User: The target is the mercuric resistance operon regulatory protein from Pseudomonadota, possibly just one domain of it.
Target sequence: MANLHADNLGLPPTLTIGQLAKAAGVGVETIRYYQKRTLLPTGTLQDGAIRRYPASLVQRIAFIKRAQKLGFVLDEIVTLLQLDDGLERCTIRQLANERLHTIQQKIADLQHIEKALQALVEACHDEQQNPTCPIIATLGGEVDNCTSKAATD
Starting binder sequence: NSSSSGSRRGRRRRRRRMRDLLALMKVFELSLFIERALANGETNSEELRQAIQELKYYVDYLNQ
Every effect on binding discussed here comes from a structure prediction model's scoring of the interface, and the structures are computed too; nothing was measured.

Give me a call on the first variant, all in the binder's first helix: aspartate 20 to alanine, phenylalanine 28 to tryptophan, glutamate 29 to aspartate. Asp20 lightly touches target Arg89 and Ile92, Phe28 lies against target Leu70, Phe72, Leu95 and Arg99, and Glu29 forms a salt bridge with target Arg66. Keep, cut, or indifferent?

Advisor: Cut; binding is predicted to worsen. Trp28 keeps all four of Phe28's neighbours, but Asp29 loses the salt bridge to target Arg66 and Ala20 keeps only a faint touch on Ile92. The shorter acid probably can't reach the arginine as well, though three mutations came together. The starting design remains the working design.

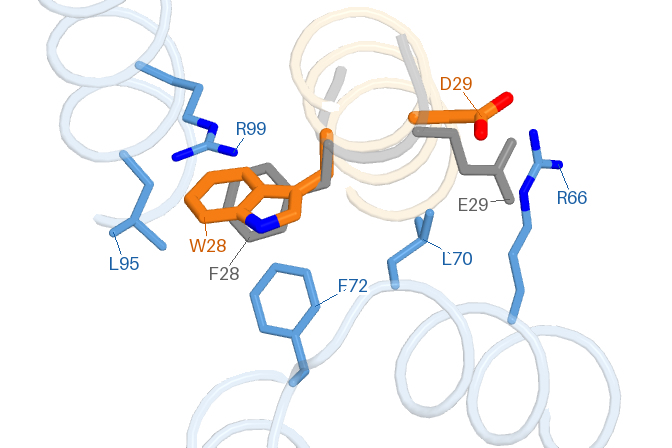
Phenylalanine 28 to tryptophan and glutamate 29 to aspartate, old side chains gray and new ones orange, near target Arg66, Leu70, Phe72, Leu95 and Arg99 in blue. Here and below, any dashes link polar atoms that lie close in one sampled model; only those that persist from model to model count as bonds in the text.

User: I'm worried the next variant might wreck binding: leucine 24 to glutamate and lysine 26 to glutamate in the first helix, leucine 55 to asparagine and asparagine 63 to histidine in the second. Leu24 sits against target Ile92, Leu95 and Ala96, Lys26 grazes target Arg66, Leu55 covers target Leu100 and Ile103, and Asn63 hydrogen-bonds to target Asn97. Should I be?

Advisor: Yes, binding is predicted to be far worse. The model finds no binding pose it trusts, so there are no new contacts to read. A likely contributor is Glu24, which puts a charge among greasy target residues. The working design is unchanged.

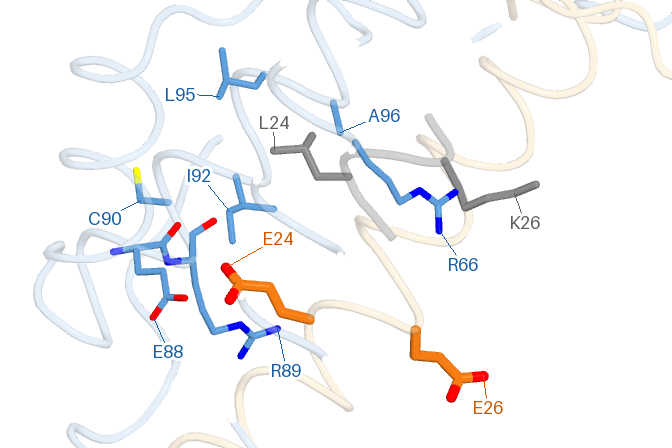
Leucine 24 to glutamate and lysine 26 to glutamate, laid onto the earlier design's pose, near target Arg66, Ile92, Leu95 and Ala96.

User: Is this one bad news for binding? Arginine 17 to methionine, leucine 22 to asparagine and valine 27 to isoleucine in the first helix, leucine 62 to tyrosine near the end of the second. Arg17 pairs with target Glu88 and its side chain hydrogen-bonds to the backbone of target Leu81 and Leu83. Leu22 rests on target Phe63, Val27 on target Ala96 and Arg99, and Leu62 on target Ile92, with a backbone hydrogen bond to Arg93.

Advisor: Yes, very bad news, by the prediction. Again no reliable pose emerges. Met17 has no charge to offer target Glu88, which may be part of the trouble, but the four mutations can't be separated. The working design stands.

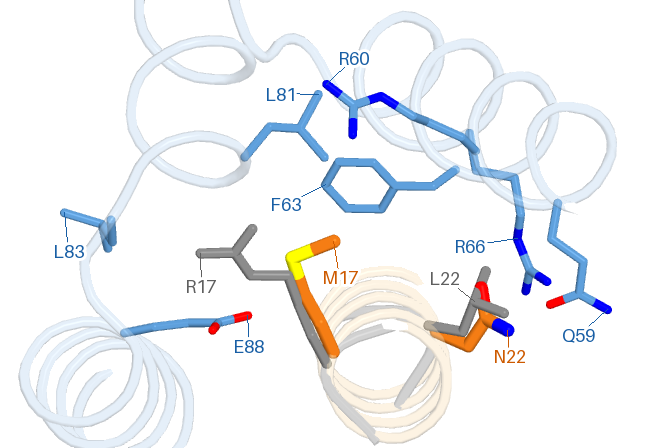
Arginine 17 to methionine and leucine 22 to asparagine, laid onto the earlier design's pose, near target Phe63, Leu81, Leu83 and Glu88.

User: Give me a call on methionine 18 to leucine in the first helix, with lysine 56 to glutamine, aspartate 60 to asparagine and asparagine 63 to serine in the second. Met18 covers target Gln59, Arg60 and Phe63, Lys56 brushes target Leu100, Asp60 has no lasting contact, and Asn63 hydrogen-bonds to target Asn97. Keep, cut, or indifferent?

Advisor: Cut; binding is predicted to worsen greatly. The model can't place this variant with confidence either. These are fairly mild swaps, and the old contacts don't explain so large a drop. We stay with the same working design.

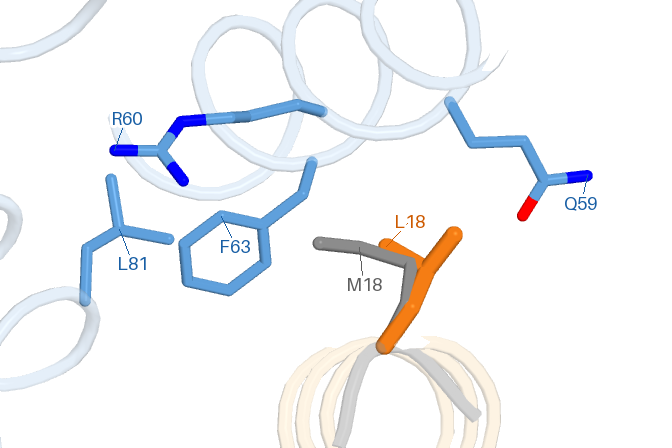
Methionine 18 to leucine, laid onto the earlier design's pose, near target Gln59, Arg60, Phe63 and Leu81.

User: I'm worried about leucine 22 to phenylalanine, phenylalanine 28 to histidine, leucine 48 to methionine and glutamine 64 to tryptophan. Leu22 rests on target Phe63, and Phe28 on target Leu70, Phe72, Leu95 and Arg99. Leu48, in the second helix, meets nothing steadily, and Gln64, at the tail, makes a backbone hydrogen bond to target Arg89. Might they wreck binding?

Advisor: They're predicted to worsen it, yes. The whole pose shifts. Phe22 moves to target Phe72, His28 keeps only a hydrogen bond to target Arg99, and Arg17 loses its salt bridge with target Glu88. Met48 still meets nothing, and Trp64 keeps its backbone bond. Histidine is smaller and more polar than phenylalanine, so it probably suits the greasy patch less. The working design doesn't change.

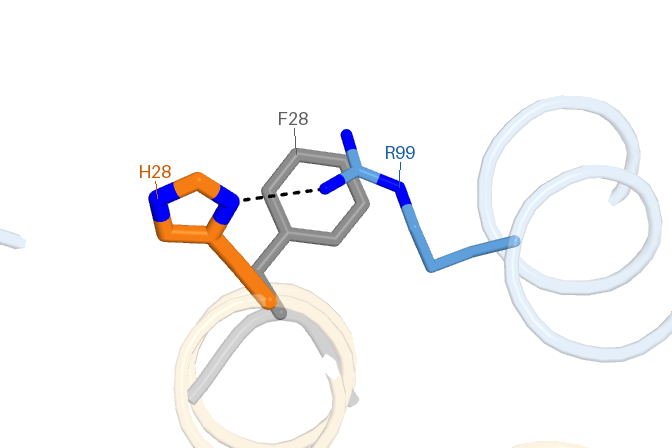
Phenylalanine 28 to histidine, with the old binder laid onto the new pose, near target Arg99.

User: Is it bad news to mutate leucine 32 to methionine, asparagine 40 to arginine and isoleucine 52 to leucine? Leu32, in the first helix, only grazes target Leu70, Asn40 touches nothing steadily, and Ile52, in the second helix, sits on target Ile107.

Advisor: No, it's good news: binding is predicted to improve. Met32 now rests firmly on target Leu70, perhaps because its side chain is longer. Leu52 keeps Ile107, and Arg40 still has no steady partner. Elsewhere, Glu35 gains a salt bridge with target Arg99 and Thr43 a hydrogen bond to target Glu114, while Leu62 loses its backbone bond to Arg93. No single mutation can claim the gain. All three carry forward into a new working design.

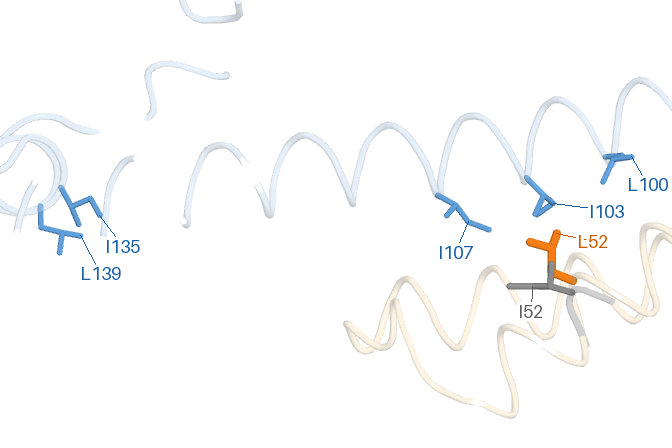
Isoleucine 52 to leucine, near target Leu100, Ile103 and Ile107.

User: Give me a call on serine 2 to proline, serine 5 to proline, leucine 22 to methionine and lysine 26 to alanine. The two serines lie in the loose front end, away from the target. Leu22 rests on target Phe63, and Lys26 sits near target Arg66, positive beside positive. Keep, cut, or indifferent?

Advisor: Keep; binding is predicted to improve. Met22 reaches target Gln59 and Arg66 as well as Phe63, and Ala26 leaves only a light touch on Arg66. Removing the like charge probably helps, though its share is unknown. The prolines still touch nothing, and Leu62 regains its backbone bond to target Arg93. This becomes the working design, with all four mutations.

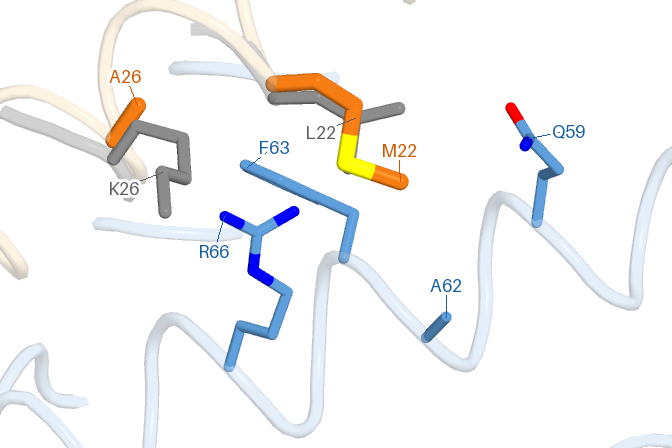
Leucine 22 to methionine and lysine 26 to alanine, near target Gln59, Ala62, Phe63 and Arg66.

User: I'm worried about aspartate 20 to histidine, leucine 24 to glutamine, serine 31 to proline and leucine 55 to serine. Asp20 pairs with target Arg89, though close to Glu88. Leu24 covers target Ile92, Leu95 and Ala96, Ser31 hydrogen-bonds to target Arg99, and Leu55 sits on target Leu100 and Ile103. Should I be?

Advisor: Yes, binding is predicted to be far worse, and no dependable pose comes out. Proline in the middle of a helix usually disturbs it, so Pro31 is a plausible culprit, but not an isolated one. The working design holds.

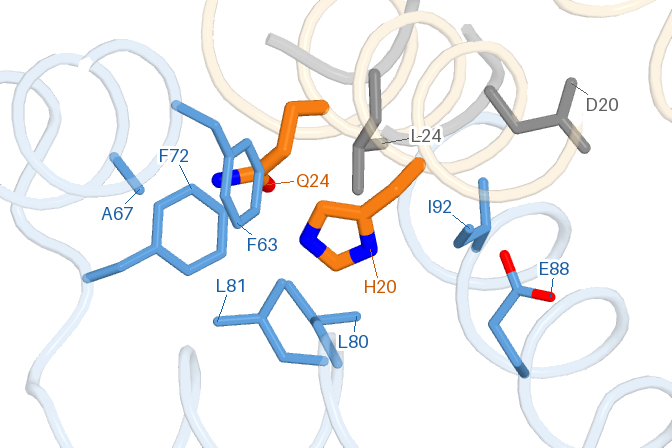
Leucine 24 to glutamine and aspartate 20 to histidine, laid onto the earlier design's pose, near target Leu80, Glu88 and Ile92.

User: Is this bad news for binding: leucine 24 to methionine, glutamate 29 to lysine, leucine 52 to arginine and leucine 62 to phenylalanine? Leu24 covers target Ile92, Leu95 and Ala96, Glu29 pairs with target Arg66, Leu52 sits on target Ile107, and Leu62 on Ile92 with a backbone bond to Arg93.

Advisor: Yes, the prediction is much worse binding. Lys29 can't pair with target Arg66, a like charge, and turns to target Glu76 and Gly71 instead. Met24 loses Ala96, Arg52 stays on Ile107, and Phe62 spreads over Ile92, Arg93 and Ala96 but drops the backbone bond. Arg13 also loses its salt bridge with target Asp85. The charge reversal at 29 likely hurts, but it wasn't tested alone. The working design stays put.

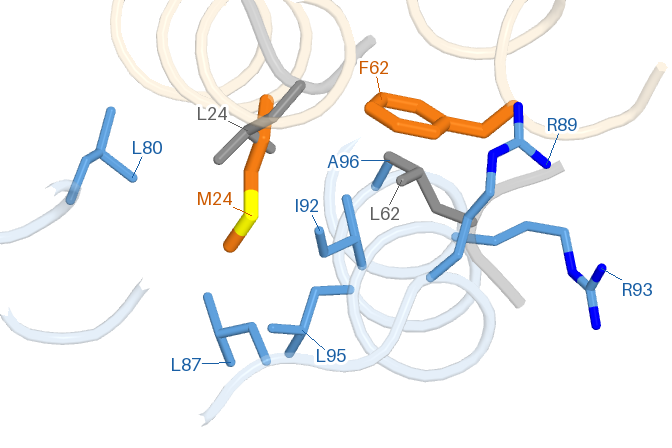
Leucine 24 to methionine and leucine 62 to phenylalanine, near target Ile92, Arg93, Leu95 and Ala96.

User: Give me a call on methionine 25 to glutamine, phenylalanine 28 to tyrosine, glutamate 29 to methionine and leucine 38 to phenylalanine, all in the first helix. Met25 fills a pocket of target Phe63, Arg66, Ala67, Leu70 and Phe72. Phe28 touches target Leu70, Phe72 and Arg99, Glu29 pairs with Arg66, and Leu38 covers target Lys106, Ile107 and Leu110. Keep, cut, or indifferent?

Advisor: Indifferent; predicted binding is about flat. The pose shifts, and Met29 takes over the greasy neighbours Met25 had, which may compensate for what is lost. Gln25 hydrogen-bonds to the backbone of target Leu81, Tyr28 keeps only Arg99, and Phe38 keeps all its neighbours. With no gain, the mutations aren't carried forward.

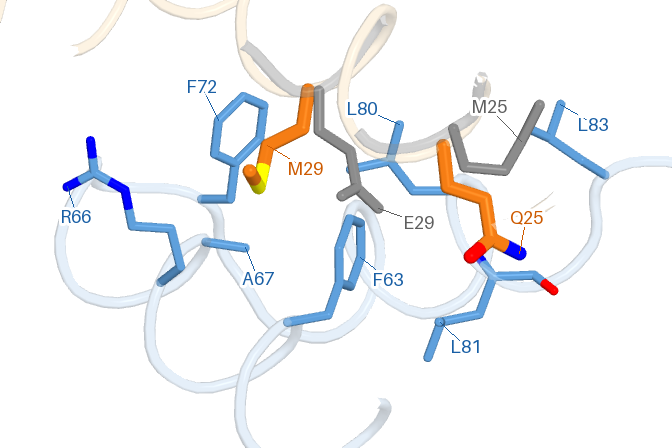
Methionine 25 to glutamine and glutamate 29 to methionine, with the old binder laid onto the new pose, near target Phe63, Arg66, Phe72 and Leu81.

User: I'm worried arginine 13 to asparagine, leucine 24 to valine and methionine 25 to phenylalanine might wreck binding. Arg13 pairs with target Asp85, Leu24 covers target Ile92, Leu95 and Ala96, and Met25 fills that pocket from Phe63 to Phe72. Should I be?

Advisor: Yes, binding is predicted to drop sharply. Asn13 has no steady contact, Val24 keeps only target Ile92, and Phe25 loses Phe72. Asparagine lacks the charge to pair with Asp85, and valine is smaller than leucine, so both may contribute. The working design is kept as it was.

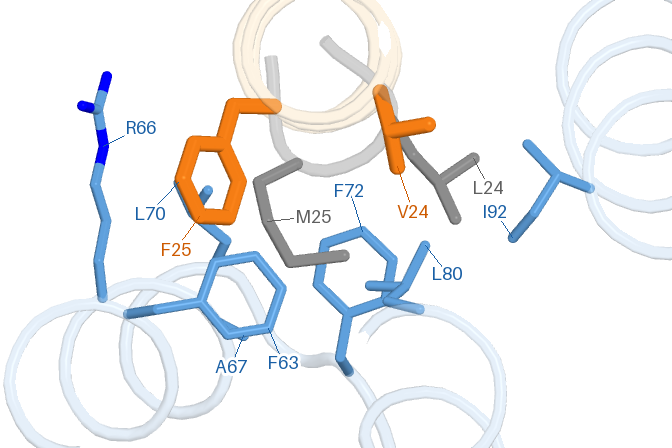
Methionine 25 to phenylalanine and leucine 24 to valine, near target Phe63, Leu70, Phe72 and Ile92.

User: Is it bad news to mutate arginine 13 to glutamate, arginine 17 to tryptophan, phenylalanine 28 to arginine and serine 31 to aspartate? Arg13 pairs with target Asp85. Arg17 hydrogen-bonds to the backbone of target Leu80, Leu81 and Leu83 and lies along Glu88. Phe28 touches target Leu70, Phe72 and Arg99, and Ser31 hydrogen-bonds to Arg99.

Advisor: Yes, predicted binding is far worse, with no trustworthy pose. Glu13 would bring a negative charge toward target Asp85, and Arg28 a positive one toward Arg99, so repulsion is a reasonable suspicion. The working design remains.

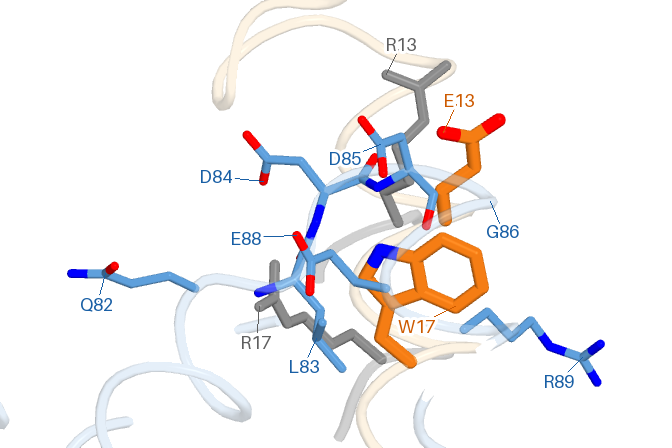
Arginine 17 to tryptophan and arginine 13 to glutamate, near target Leu83, Asp85, Glu88 and Arg89.

User: Give me a call on methionine 22 to leucine, asparagine 44 to aspartate and asparagine 63 to serine. Met22 covers target Gln59, Phe63 and Arg66, Asn44, in the loop between helices, grazes target Gln111, and Asn63 hydrogen-bonds to target Asn97. Keep, cut, or indifferent?

Advisor: Cut; binding is predicted to worsen. Leu22 keeps only target Phe63, probably because it is shorter. Asp44 loses its light touch, while Ser63 keeps the bond to Asn97 and also meets Arg93. Thr43 and Leu62 lose backbone bonds to target Gln111 and Arg93. The working design keeps Met22, Asn44 and Asn63.

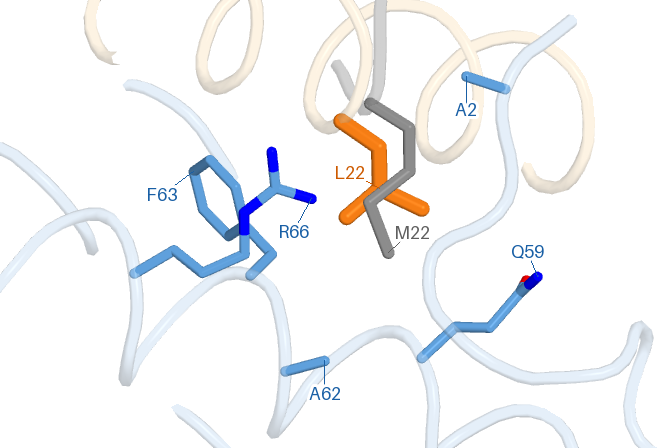
Methionine 22 to leucine, near target Gln59, Ala62, Phe63 and Arg66.

User: I'm worried about serine 7 to threonine, methionine 25 to leucine and phenylalanine 28 to valine. Ser7 is off the target, Met25 fills the Phe63 to Phe72 pocket, and Phe28 touches target Leu70, Phe72 and Arg99. Might they wreck binding?

Advisor: Binding is predicted to worsen, yes. Leu25 keeps every neighbour Met25 had, and Thr7 still touches nothing. Val28 loses target Arg99, and its smaller, non-aromatic side chain is the likelier weak point. The working design stays the same.

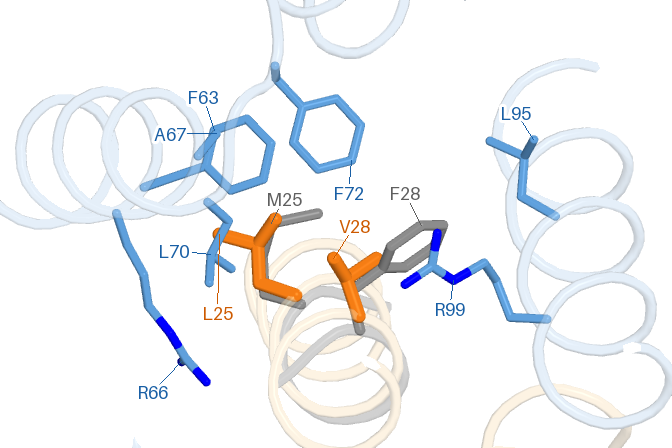
Methionine 25 to leucine and phenylalanine 28 to valine, near target Phe63, Leu70, Phe72 and Arg99.

User: Is this bad news: glutamate 35 to lysine and leucine 38 to aspartate in the first helix, leucine 55 to phenylalanine and lysine 56 to alanine in the second? Glu35 pairs with target Arg99 and Lys106, Leu38 covers target Lys106, Ile107 and Leu110, Leu55 sits on target Leu100 and Ile103, and Lys56 on Leu100.

Advisor: Yes, binding is predicted to be far worse. Lys35 now sits near target Arg99, like charge to like, which probably costs binding. Asp38 pairs with Lys106 but gives up Ile107 and Leu110. Phe55 adds Arg99 to its neighbours, and Ala56 loses Leu100. None of this enters the working design.

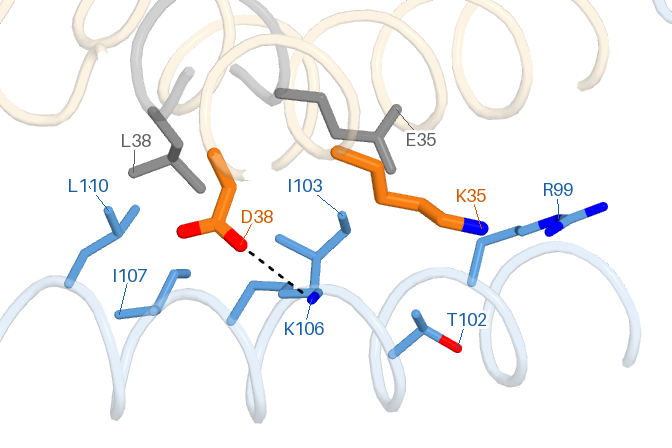
Glutamate 35 to lysine and leucine 38 to aspartate, near target Arg99, Ile103, Lys106 and Leu110.

User: Give me a call on leucine 24 to methionine, methionine 32 to phenylalanine, asparagine 63 to aspartate and glutamine 64 to aspartate. Leu24 covers target Ile92, Leu95 and Ala96, Met32 rests on target Leu70, Asn63 hydrogen-bonds to Asn97, and Gln64 makes a backbone bond to Arg89. Keep, cut, or indifferent?

Advisor: Cut; binding is predicted to worsen greatly. Met24 and Phe32 keep their neighbours. Asp63 trades Asn97 for a salt bridge with target Arg93, and Asp64 merely grazes Arg89. Arg13's salt bridge with target Asp85 goes too. Those losses don't fully explain the size of the drop. The working design is untouched.

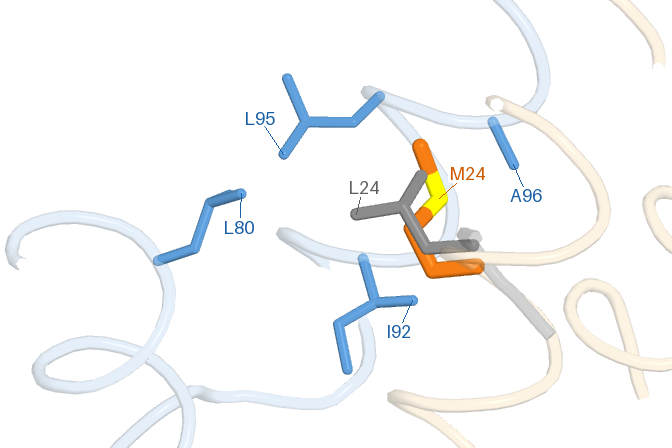
Leucine 24 to methionine, near target Leu80, Ile92, Leu95 and Ala96.

User: I'm worried about arginine 17 to tyrosine, methionine 22 to leucine, phenylalanine 28 to leucine and isoleucine 34 to valine. Arg17 bonds to the target's Leu80, Leu81 and Leu83 backbone and lies along Glu88. Met22 covers target Gln59, Phe63 and Arg66, Phe28 touches Leu70, Phe72 and Arg99, and Ile34 sits on target Ile103 and Ile107. Should I be?

Advisor: Yes, much worse binding is predicted. Tyr17 bonds to the backbone of target Leu80 and Leu87 and leaves Glu88, where it has no positive charge to offer; that may matter most, but it isn't isolated. Leu22 loses Arg66, Val34 loses Ile107, and Leu28 keeps its neighbours. The working design carries on unchanged.

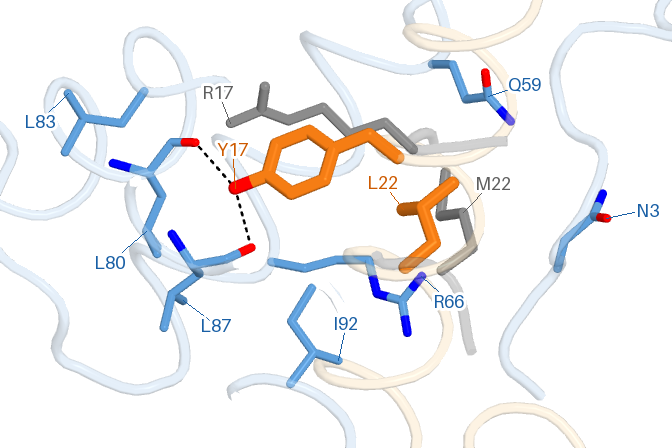
Arginine 17 to tyrosine and methionine 22 to leucine, near target Gln59, Arg66, Leu80, Leu87 and Ile92.

User: Is it bad news to mutate methionine 25 to leucine, phenylalanine 28 to tryptophan and leucine 30 to alanine? Met25 fills the Phe63 to Phe72 pocket, Phe28 touches target Leu70, Phe72 and Arg99, and Leu30 has no steady target contact.

Advisor: No, good news: binding is predicted to improve. Leu25 keeps all of Met25's neighbours. Trp28 holds target Phe72 and Arg99 and adds Leu95, though it gives up Leu70; its larger aromatic surface may help. Ala30 still touches nothing, and Met22 gains target Ala62. The three mutations join the working design together, so their shares are unknown.

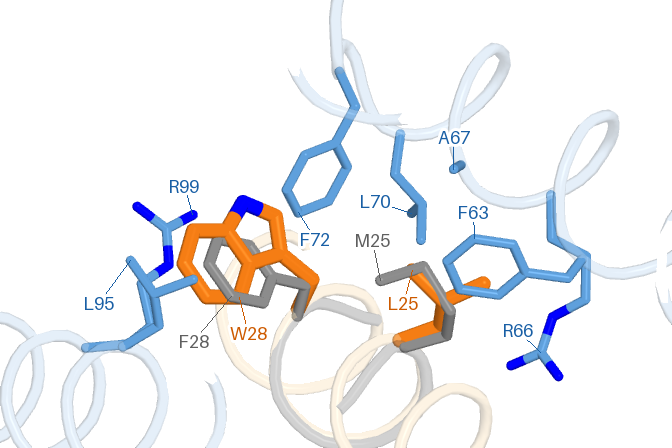
Methionine 25 to leucine and phenylalanine 28 to tryptophan, near target Phe63, Leu70, Phe72, Leu95 and Arg99.

User: Give me a call on arginine 15 to tyrosine, leucine 25 to isoleucine and glutamine 64 to methionine. Arg15 grazes target His5, Leu25 fills the Phe63 to Phe72 pocket, and Gln64 lightly touches target Arg89. Keep, cut, or indifferent?

Advisor: Cut; binding is predicted to worsen. Ile25 loses target Phe72, perhaps because its branched shape fits less well. Tyr15 shifts its faint touch to Gln59, Met64 stays lightly on Arg89, and Met22 loses Ala62. The working design keeps Arg15, Leu25 and Gln64.

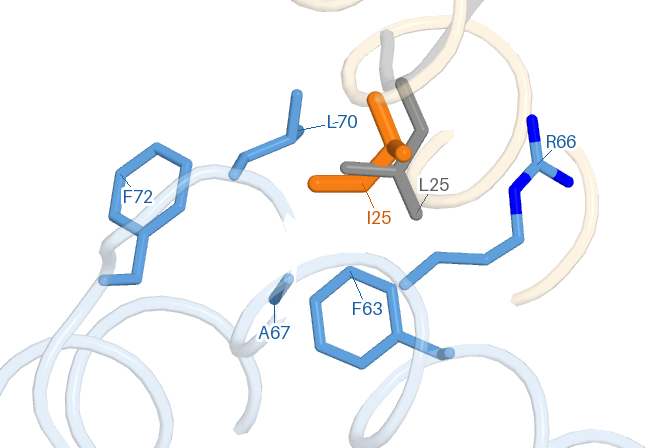
Leucine 25 to isoleucine, near target Phe63, Arg66, Ala67, Leu70 and Phe72.

User: Which design is best overall?

Advisor: The working design as it now stands, with Pro2, Pro5, Met22, Ala26, Leu25, Trp28, Ala30, Met32, Arg40 and Leu52. It is predicted to bind far better than the starting design.
Final binder sequence: NPSSPGSRRGRRRRRRRMRDLMALLAVWEASMFIERALARGETNSEELRQALQELKYYVDYLNQ

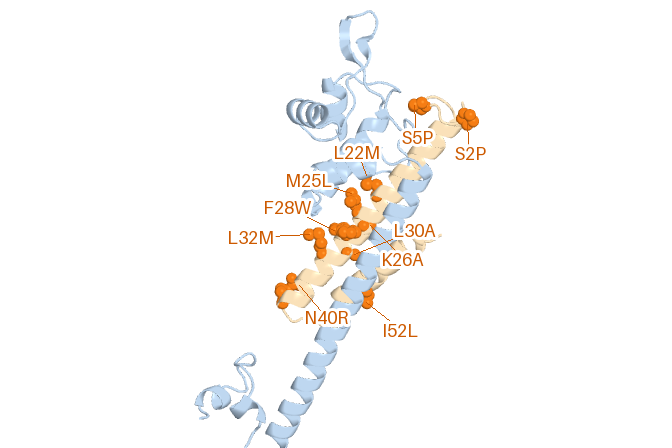
The whole final complex, target pale blue and binder pale orange, with the side chains that differ from the start as orange spheres.

User: So what does this target want from a binder?

Advisor: The predictions favor a greasy first-helix face with charges placed around it. Leu24 belongs against target Ile92, Leu95 and Ala96: every variant that replaced it, even with valine or methionine, scored far worse, though always alongside other mutations. Position 25 favors leucine or methionine in the Phe63 to Phe72 pocket; glutamine appeared only in a flat variant whose pose had shifted. Position 22 favors methionine, which reaches around target Phe63. Position 28 favors a large aromatic. Tryptophan is in the best design, but it also appeared in a losing variant, so it isn't sufficient alone.

Around that face, match charges: Arg13 to target Asp85, Arg17 to Glu88, Asp20 to Arg89, Glu29 to Arg66, and Glu35 to Arg99 and Lys106. Position 29 is less strict, since methionine there came with flat binding. On the second helix, keep greasy side chains at 52, 55 and 59, over target Ile107, Ile103, Leu100 and Ala96, and Asn63 near Asn97.

Avoid polar or charged residues at 24, like charges facing each other, and proline within the helices. Most of these lessons come from mutations made together, so treat them as leanings, not rules.